# Mutations in a minibinder against a Paracoccaceae heme-binding protein

The target is a heme-binding protein from Paracoccaceae.

Target sequence: MTDISLTVAQAIVAHSIAYGAERGWNPLSTVVVDAGGHAIAFARGDLAPPGRLELAIGKAKMAVMLGMGGTEIGEKAELRPAFFTSLAQAYGPFALPGQGGGLIKDASGRVIGGIGVTGATSQQDAEAATFAITACGFTAEI

Starting minibinder: GPPDPNAEYLFELTVPAQVAQRLAALHGATYDITKDEPQWVRITIAGTTYLLRLEKDGDRAVMDVYERR

The two are predicted to dock like this:
């Protein structure tokens, strides 16, 4: 089974950023990664500060590496923050627990990649991720 | 079962085996990724003791996380 193409990854990124911009949210930054957590496409909405790449990758990587959507990761991390901070450190740079990260799944439920959205509220980040993935014809676990 | 009767099961995670090894090492414990049999690893993070049951699955580890009360 092939990974997410560059064209599809770019479309997901664009849909997420446009979704937030159309709603007047703080500018979003979005990365799409392959099933191994390696970046395929990233964009930073206008006026967003440059550190957003690191945050977006961190959310996407954590989701792919745990096989778990960012909302569930965030809930677990709220209950046991020191454990999840240590776990993220054990993964290395850019691994972050947090809402706005998630899994991109095909029609059979197979994880084909991950997404990380940052820049607005955690709920808004997650909403933009869900919209962008489903708008491109995939299933989201956010 | 866990080697501590006060340990409560929390959840299961599947992580790269080297990540489980590094997590153990960060807190002064050892997970030997050259062995396939399950291993119990005890770590303390911010005053809370966790017991981890780690079982190798190829290049990954299934980690059952328990919290000692």
């Amino acid at each position: 089974m092939t990974d997410i193409s560059l064209t599809v990854a770019q479309a997901i990124v664009a849909h997420s950023i446009a979704y937030g911009a159309e709603r007047g949210w703080n500018p979003l930054s979005t990365v799409v990664v392959d099933a191994g957590g390696h970046a395929i496409a990233f964009a930073r909405g206008d006026l967003a500060p440059p550190g957003r790449l690191e945050l977006a990758i961190g959310k996407a990587k954590m989701a792919v590496m745990l096989g778990m959507g960012g909302t569930e990761i965030g809930e677990k991390a709220e209950l046991r923050p020191a454990f999840f901070t240590s776990l993220a450190q054990a993964y290395g740079p850019f691994a972050l627990p947090g809402q706005g990260g998630g899994l991109i799944k095909d029609a059979s439920g197979r994880v084909i990649g991950g997404i990380g959205v940052t820049g607005a509220t955690s709920q808004q980040d997650a909403e933009a991720a869900t919209f962008a993935i489903t708008a491109c014809g995939f299933t989201a676990e956010i | 079962g866990p080697p501590d009767p006060n340990a409560e099961y929390l959840f299961e995670l599947t992580v790269p085996a080297q990540v489980a090894q590094r997590l153990a090492a960060l807190h002064g414990a050892t997970y030997d990724i050259t062995k396939d049999e399950p291993q119990w690893v005890r770590i303390t993070i911010a005053g809370t003791t966790y017991l981890l049951r780690l079982e190798k699955d190829g290049d990954r580890a299934v980690m059952d996380v328990y919290e000692r009360r």

All structures and binding effects described here are computed predictions rather than experimental measurements.

## The binder's first strand and peripheral positions

Step 1 tests F11Q/V19Q. Binder F11, on the first strand, rests against target K76, F83 and F84, while V19, on the helix, meets target A90 and Y91. The variant has far lower predicted affinity than the starting design, and no reliable complex is obtained. Both mutations put polar amides against largely nonpolar surface, so either could be responsible.

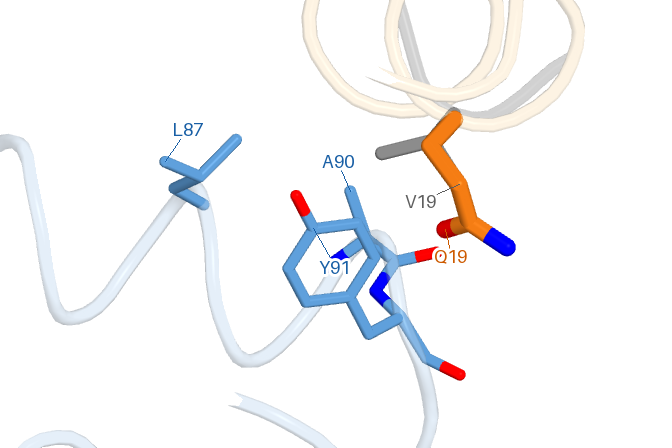
V19Q beside target L87, A90 and Y91, with the old side chain in gray, the new one in orange and target residues in blue. These views use one predicted model apiece and draw its polar contacts as dashes; a bond that most other predictions lack is treated as absent in the text.

Step 2 introduces T14H/R60A. Binder T14 grazes target M65, L66 and Y91, and R60 lightly touches M65. The pair is predicted to destabilize the complex. H14 keeps the same faint contacts, whereas A60 has no lasting contact. The long arginine may contribute at this edge, although the histidine could also carry a cost.

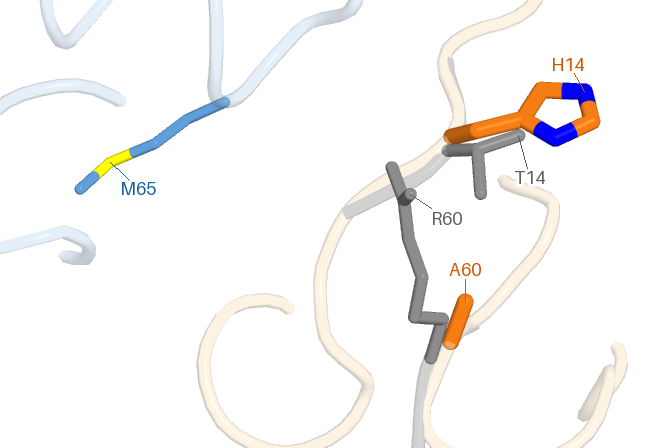
T14H and R60A, shown with target M65.

Step 3 makes Q18K/R69K, at binder positions on the helix and at the C terminus that have no persistent target contact. These mutations make predicted binding about the same. Neither lysine engages the target, though binder L52 now lies against target F83. Exchanging polar side chains outside the interface plausibly matters little, and the starting design is retained.

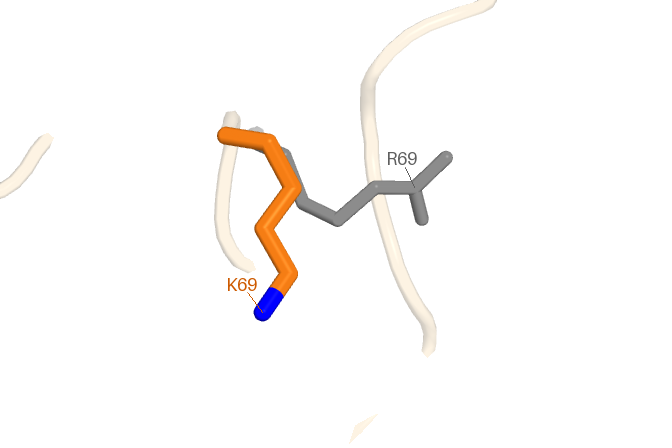
R69K, with no target residue near enough to be drawn.

## The surface from target R80 to Y91

Step 4 combines L52P/E67K. Binder L52, on the third strand, brushes target F83, and E67, on the fourth, forms a salt bridge with target R80. Modelled affinity is lower than for the best design so far. P52 loses the contact, and K67 lies against R80 with the salt bridge gone. Charge repulsion is a likely cost, and proline may also disturb the sheet because it lacks a backbone hydrogen-bond donor.

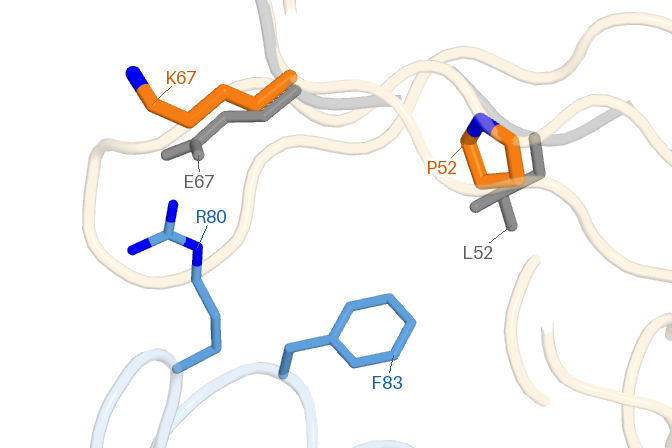
E67K and L52P, shown with target R80 and F83.

Step 5 tests F11V/V19I, replacing the binder's ring against target K76, F83 and F84 and its valine against A90 and Y91. The predicted outcome is a strongly destabilized complex, and the binder cannot be placed with confidence. Both replacements are nonpolar, so hydrophobicity alone seems insufficient. Valine may be too small to stand in for the ring, or isoleucine may crowd position 19.

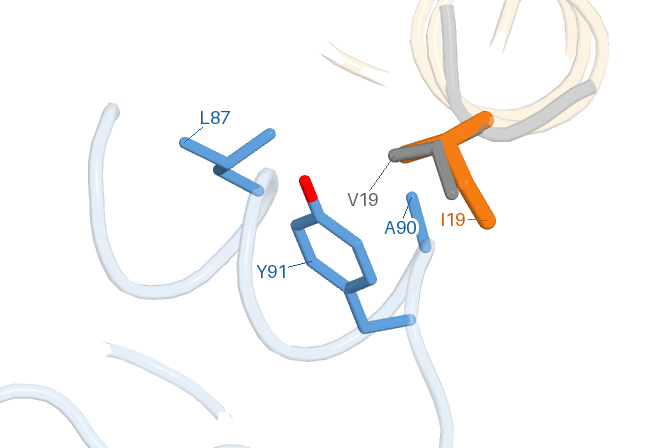
V19I, shown with target L87, A90 and Y91.

Step 6 introduces V15S/Y50H. Binder V15, on the first strand, contacts target Y91, and Y50, on the third, contacts F83. The pair is expected to make binding much weaker. No dependable binding geometry emerges. Each mutation offers a smaller, more polar group to an aromatic target residue, which probably reduces nonpolar burial.

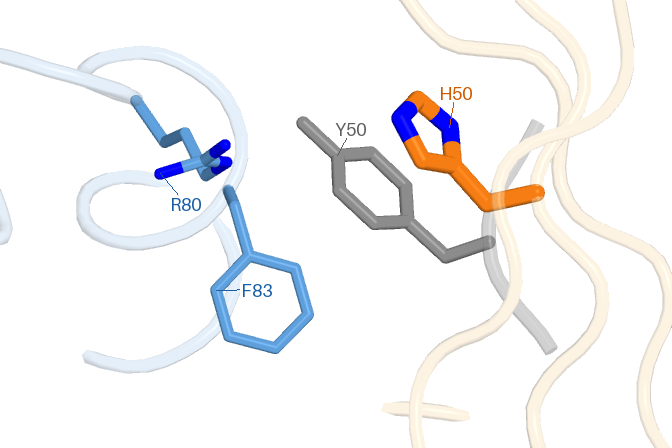
Y50H near target R80 and F83, with the variant superimposed on the earlier design's pose.

Step 7 makes I45V/E67L. Binder I45, on the second strand, touches target A82 and F83, while E67 pairs with R80. This variant has lower predicted affinity than the best design so far. V45 reaches only A82, and L67 touches R80 without complementing its charge. Binder I43 and L52 gain contact with F83, and Y50 with R80, but this apparently does not make up for the shorter side chain and missing salt bridge.

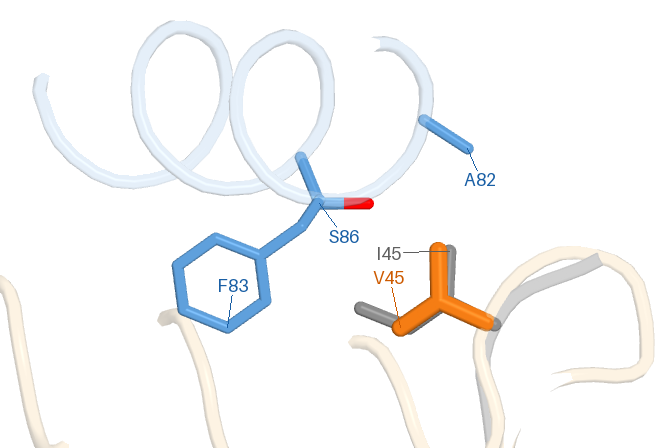
I45V, shown with target A82, F83 and S86.

Step 8 combines P16M/L26A. Binder P16 sits against target Y91 at the end of the first strand, and L26 lies on target Q89 and A90 from the helix. The computed outcome is a large loss of complex stability. The docking arrangement is uncertain, so new contacts cannot be assigned. Losing proline may loosen the backbone leading into the helix, though the trimming of L26 cannot be excluded as a cause.

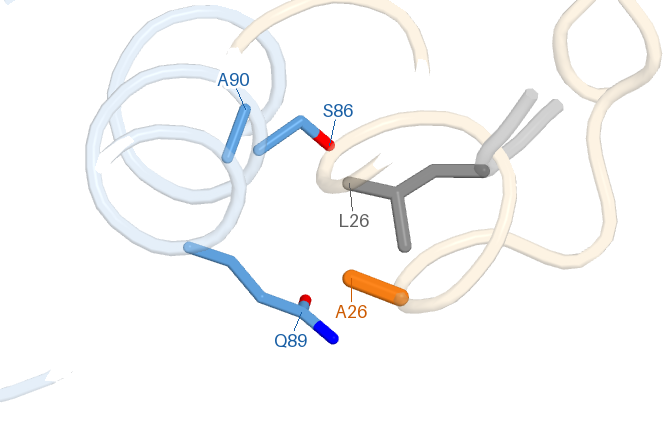
L26A near target S86, Q89 and A90, with the variant overlaid on the earlier design's pose.

## The binder helix and its neighbors

Step 9 tests F11V/L23W. Binder F11 covers target K76, F83 and F84, and L23 extends from the helix to F83, S86 and L87. The mutations make predicted binding far weaker, with no trustworthy pose. Tryptophan may be too bulky for the space that leucine fills. However, every variant lacking F11 has fared this badly, so loss of that ring could be sufficient.

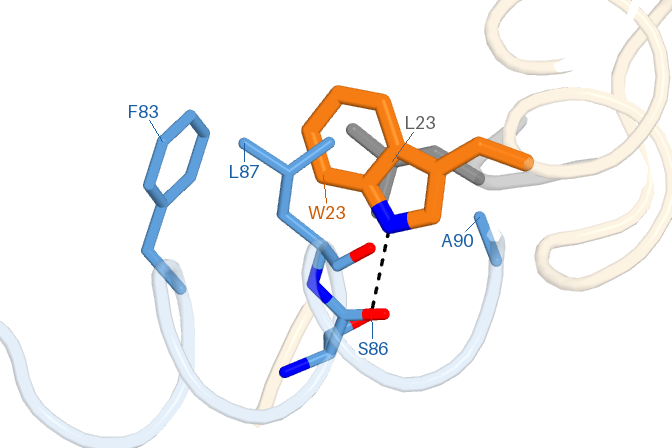
L23W, shown with target F83, S86, L87 and A90.

Step 10 introduces L23R/L26P, replacing the binder leucines that face target F83, S86 and L87, and Q89 and A90, respectively. Modelled affinity falls far below that of the best design so far. The binder again has no well-defined position on the target. Arginine would bring a charge into a mostly hydrophobic contact, and proline would probably distort the helix.

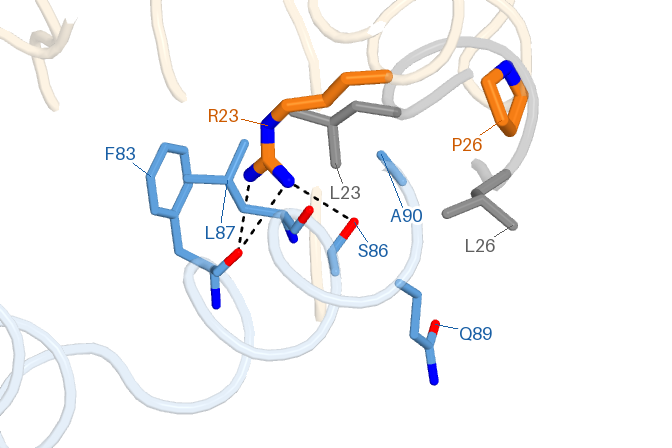
L23R and L26P, shown with target F83, S86, L87, Q89 and A90.

Step 11 makes L26N/R69K. Binder L26 contacts target Q89 and A90, while R69 has no stable partner. The pair is predicted to stabilize the complex, and both mutations are carried forward. N26 only skims A90, and K69 lies near the like-charged target R80. Binder L13 gains contact with target F84, I45 with S86 and L52 with F83, while H27 loses its close packing with S86.

A smaller polar residue at position 26 may let the binder settle more closely elsewhere. R69K was part of a neutral pair in step 3, which points toward L26N without isolating it.

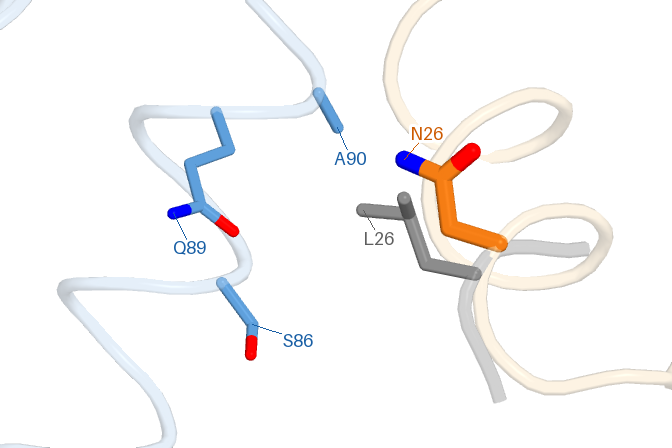
L26N, shown with target S86, Q89 and A90.

Step 12 applies L23V/E67Q to this new design. Binder L23 contacts target F83, S86 and L87, and E67 forms the salt bridge to R80. The mutations are expected to make binding much weaker. V23 retains only L87, and Q67 makes a hydrogen bond to R80 in place of the ion pair. Binder L13 loses target F84, I45 loses S86, and K69 is no longer near R80. Even these conservative changes seem to sacrifice needed reach and charge, though their shares cannot be separated.

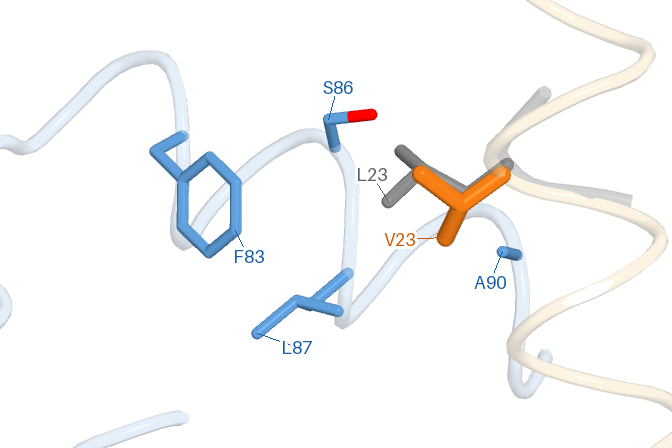
L23V, shown with target F83, S86, L87 and A90.

Step 13 combines L10Q/I45Y. Binder L10, on the first strand, lies along target R80, and I45 touches A82, F83 and S86. The variant has far lower predicted affinity than the best design so far, and no credible complex is obtained. Tyrosine may not fit the space occupied by isoleucine, and glutamine may be a poorer partner for the aliphatic stem of R80.

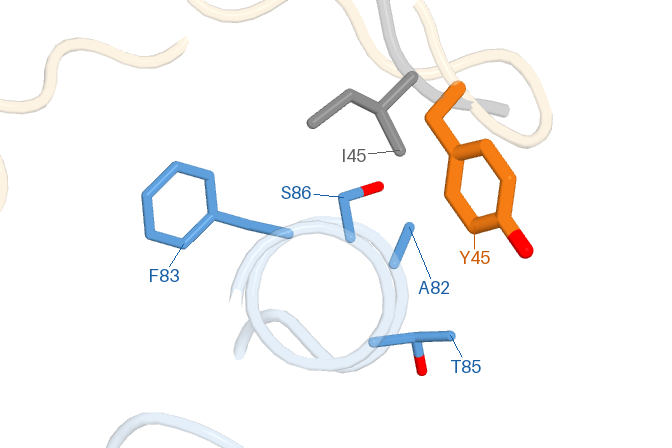
I45Y, shown with target A82, F83, T85 and S86.

Step 14 tests N26L/I33P. Binder N26 grazes target A90, and I33 sits in a loop without sustained target contact. The predicted outcome is a less stable complex. L26 recovers its contacts with Q89 and A90, and binder H27 again rests on S86, but L13 loses target F84 and I45 loses S86. P33 remains out of contact. This near reversal of step 11 supports the idea that leucine at position 26 costs packing elsewhere, although proline may independently affect the loop.

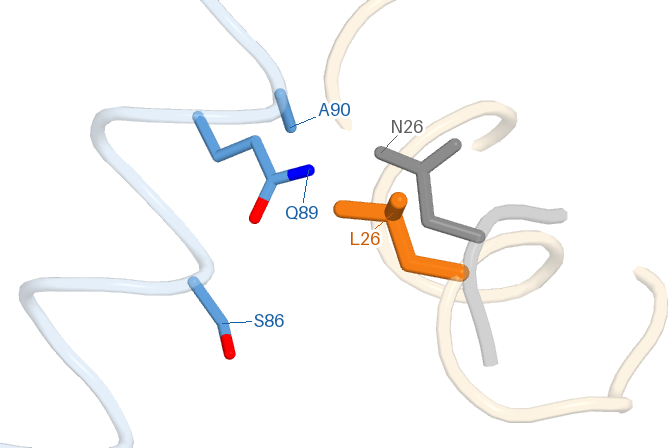
N26L, shown with target S86, Q89 and A90.

## The rim of the interface

Step 15 introduces Q18R/T48D. Binder Q18, on the helix, and T48, on the third strand, both lack consistent target contacts. The pair makes predicted binding stronger and joins the best design so far. Neither R18 nor D48 forms a lasting contact, so direct interactions do not explain the gain. Longer-range electrostatics or an effect on the binder's fold is possible.

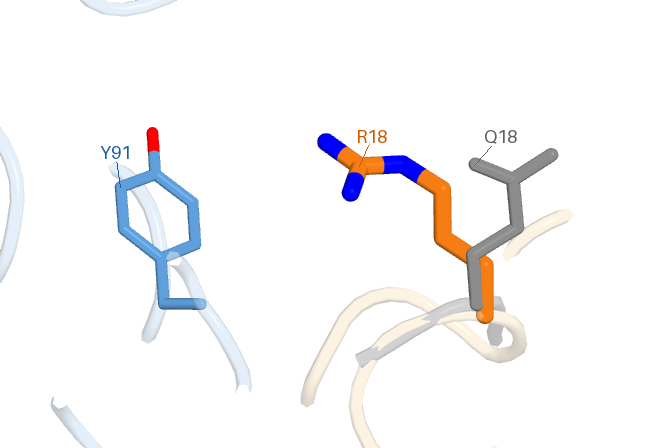
Q18R, shown with target Y91.

Step 16 makes N26Q/A46L. Binder N26 lightly touches target A90, and A46, in a loop, lightly touches A82. Modelled affinity is far lower than for the best design so far. Q26 and L46 both make fuller contact with those partners, and binder M63 reaches target F83. However, binder P16 shifts from target M65 to Y91, V19 loses M65, and I45 loses S86. Added bulk at either edge position may tilt the binder away from a more favorable fit.

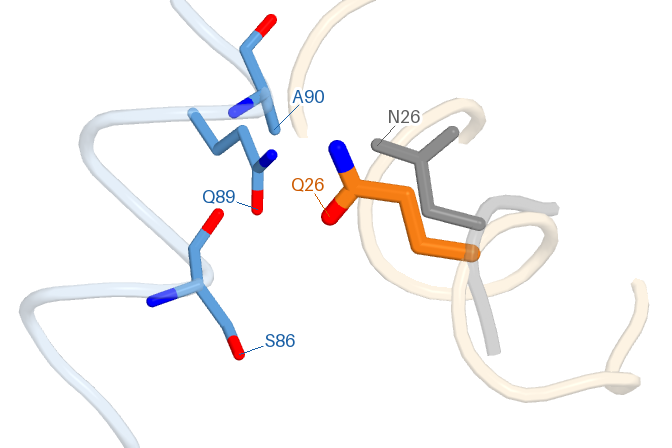
N26Q, shown with target S86, Q89 and A90.

## The resulting design and the target's preferences

The best design overall comes from step 15 and carries Q18R/L26N/T48D/R69K. It has a confidently modelled interface and is predicted to bind far better than the starting design.

Final sequence: GPPDPNAEYLFELTVPARVAQRLAANHGATYDITKDEPQWVRITIAGDTYLLRLEKDGDRAVMDVYERK

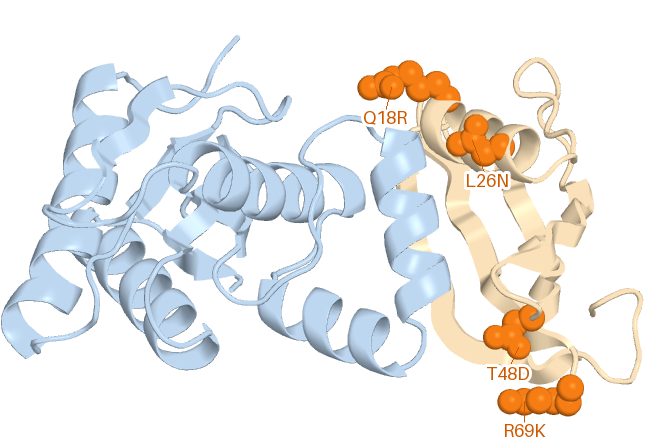
The whole final complex, with the target in pale blue, the binder in pale orange and side chains that differ from the start as orange spheres.

The predictions favor a closely fitted nonpolar surface around target F83, supplied by binder F11, L23, I45, Y50, L52 and V65. Rings at positions 11 and 50, leucine at 23 and isoleucine at 45 appear well matched. Binder L13 extends this surface to target L66 and F84, P16 to M65, and V19 to M65, A90 and Y91.

Around this core, the models favor an acidic residue at binder position 67 for target R80, with L10 alongside. Hydrogen bonds run from binder H27 to target S86, and from R22 and R60 to the backbones of target A90 and M65, respectively. Asparagine at position 26 and alanine at 46 seem to suit the edges, where fuller local contact accompanies weaker predicted binding. R18 and D48 are favored together for reasons that remain unclear.

The predictions disfavor shrinking, enlarging or adding polarity to the core side chains, removing the charge at position 67, crowding the edges, and introducing proline into the helix or sheet. Because every step pairs mutations, these preferences for individual positions remain inferences.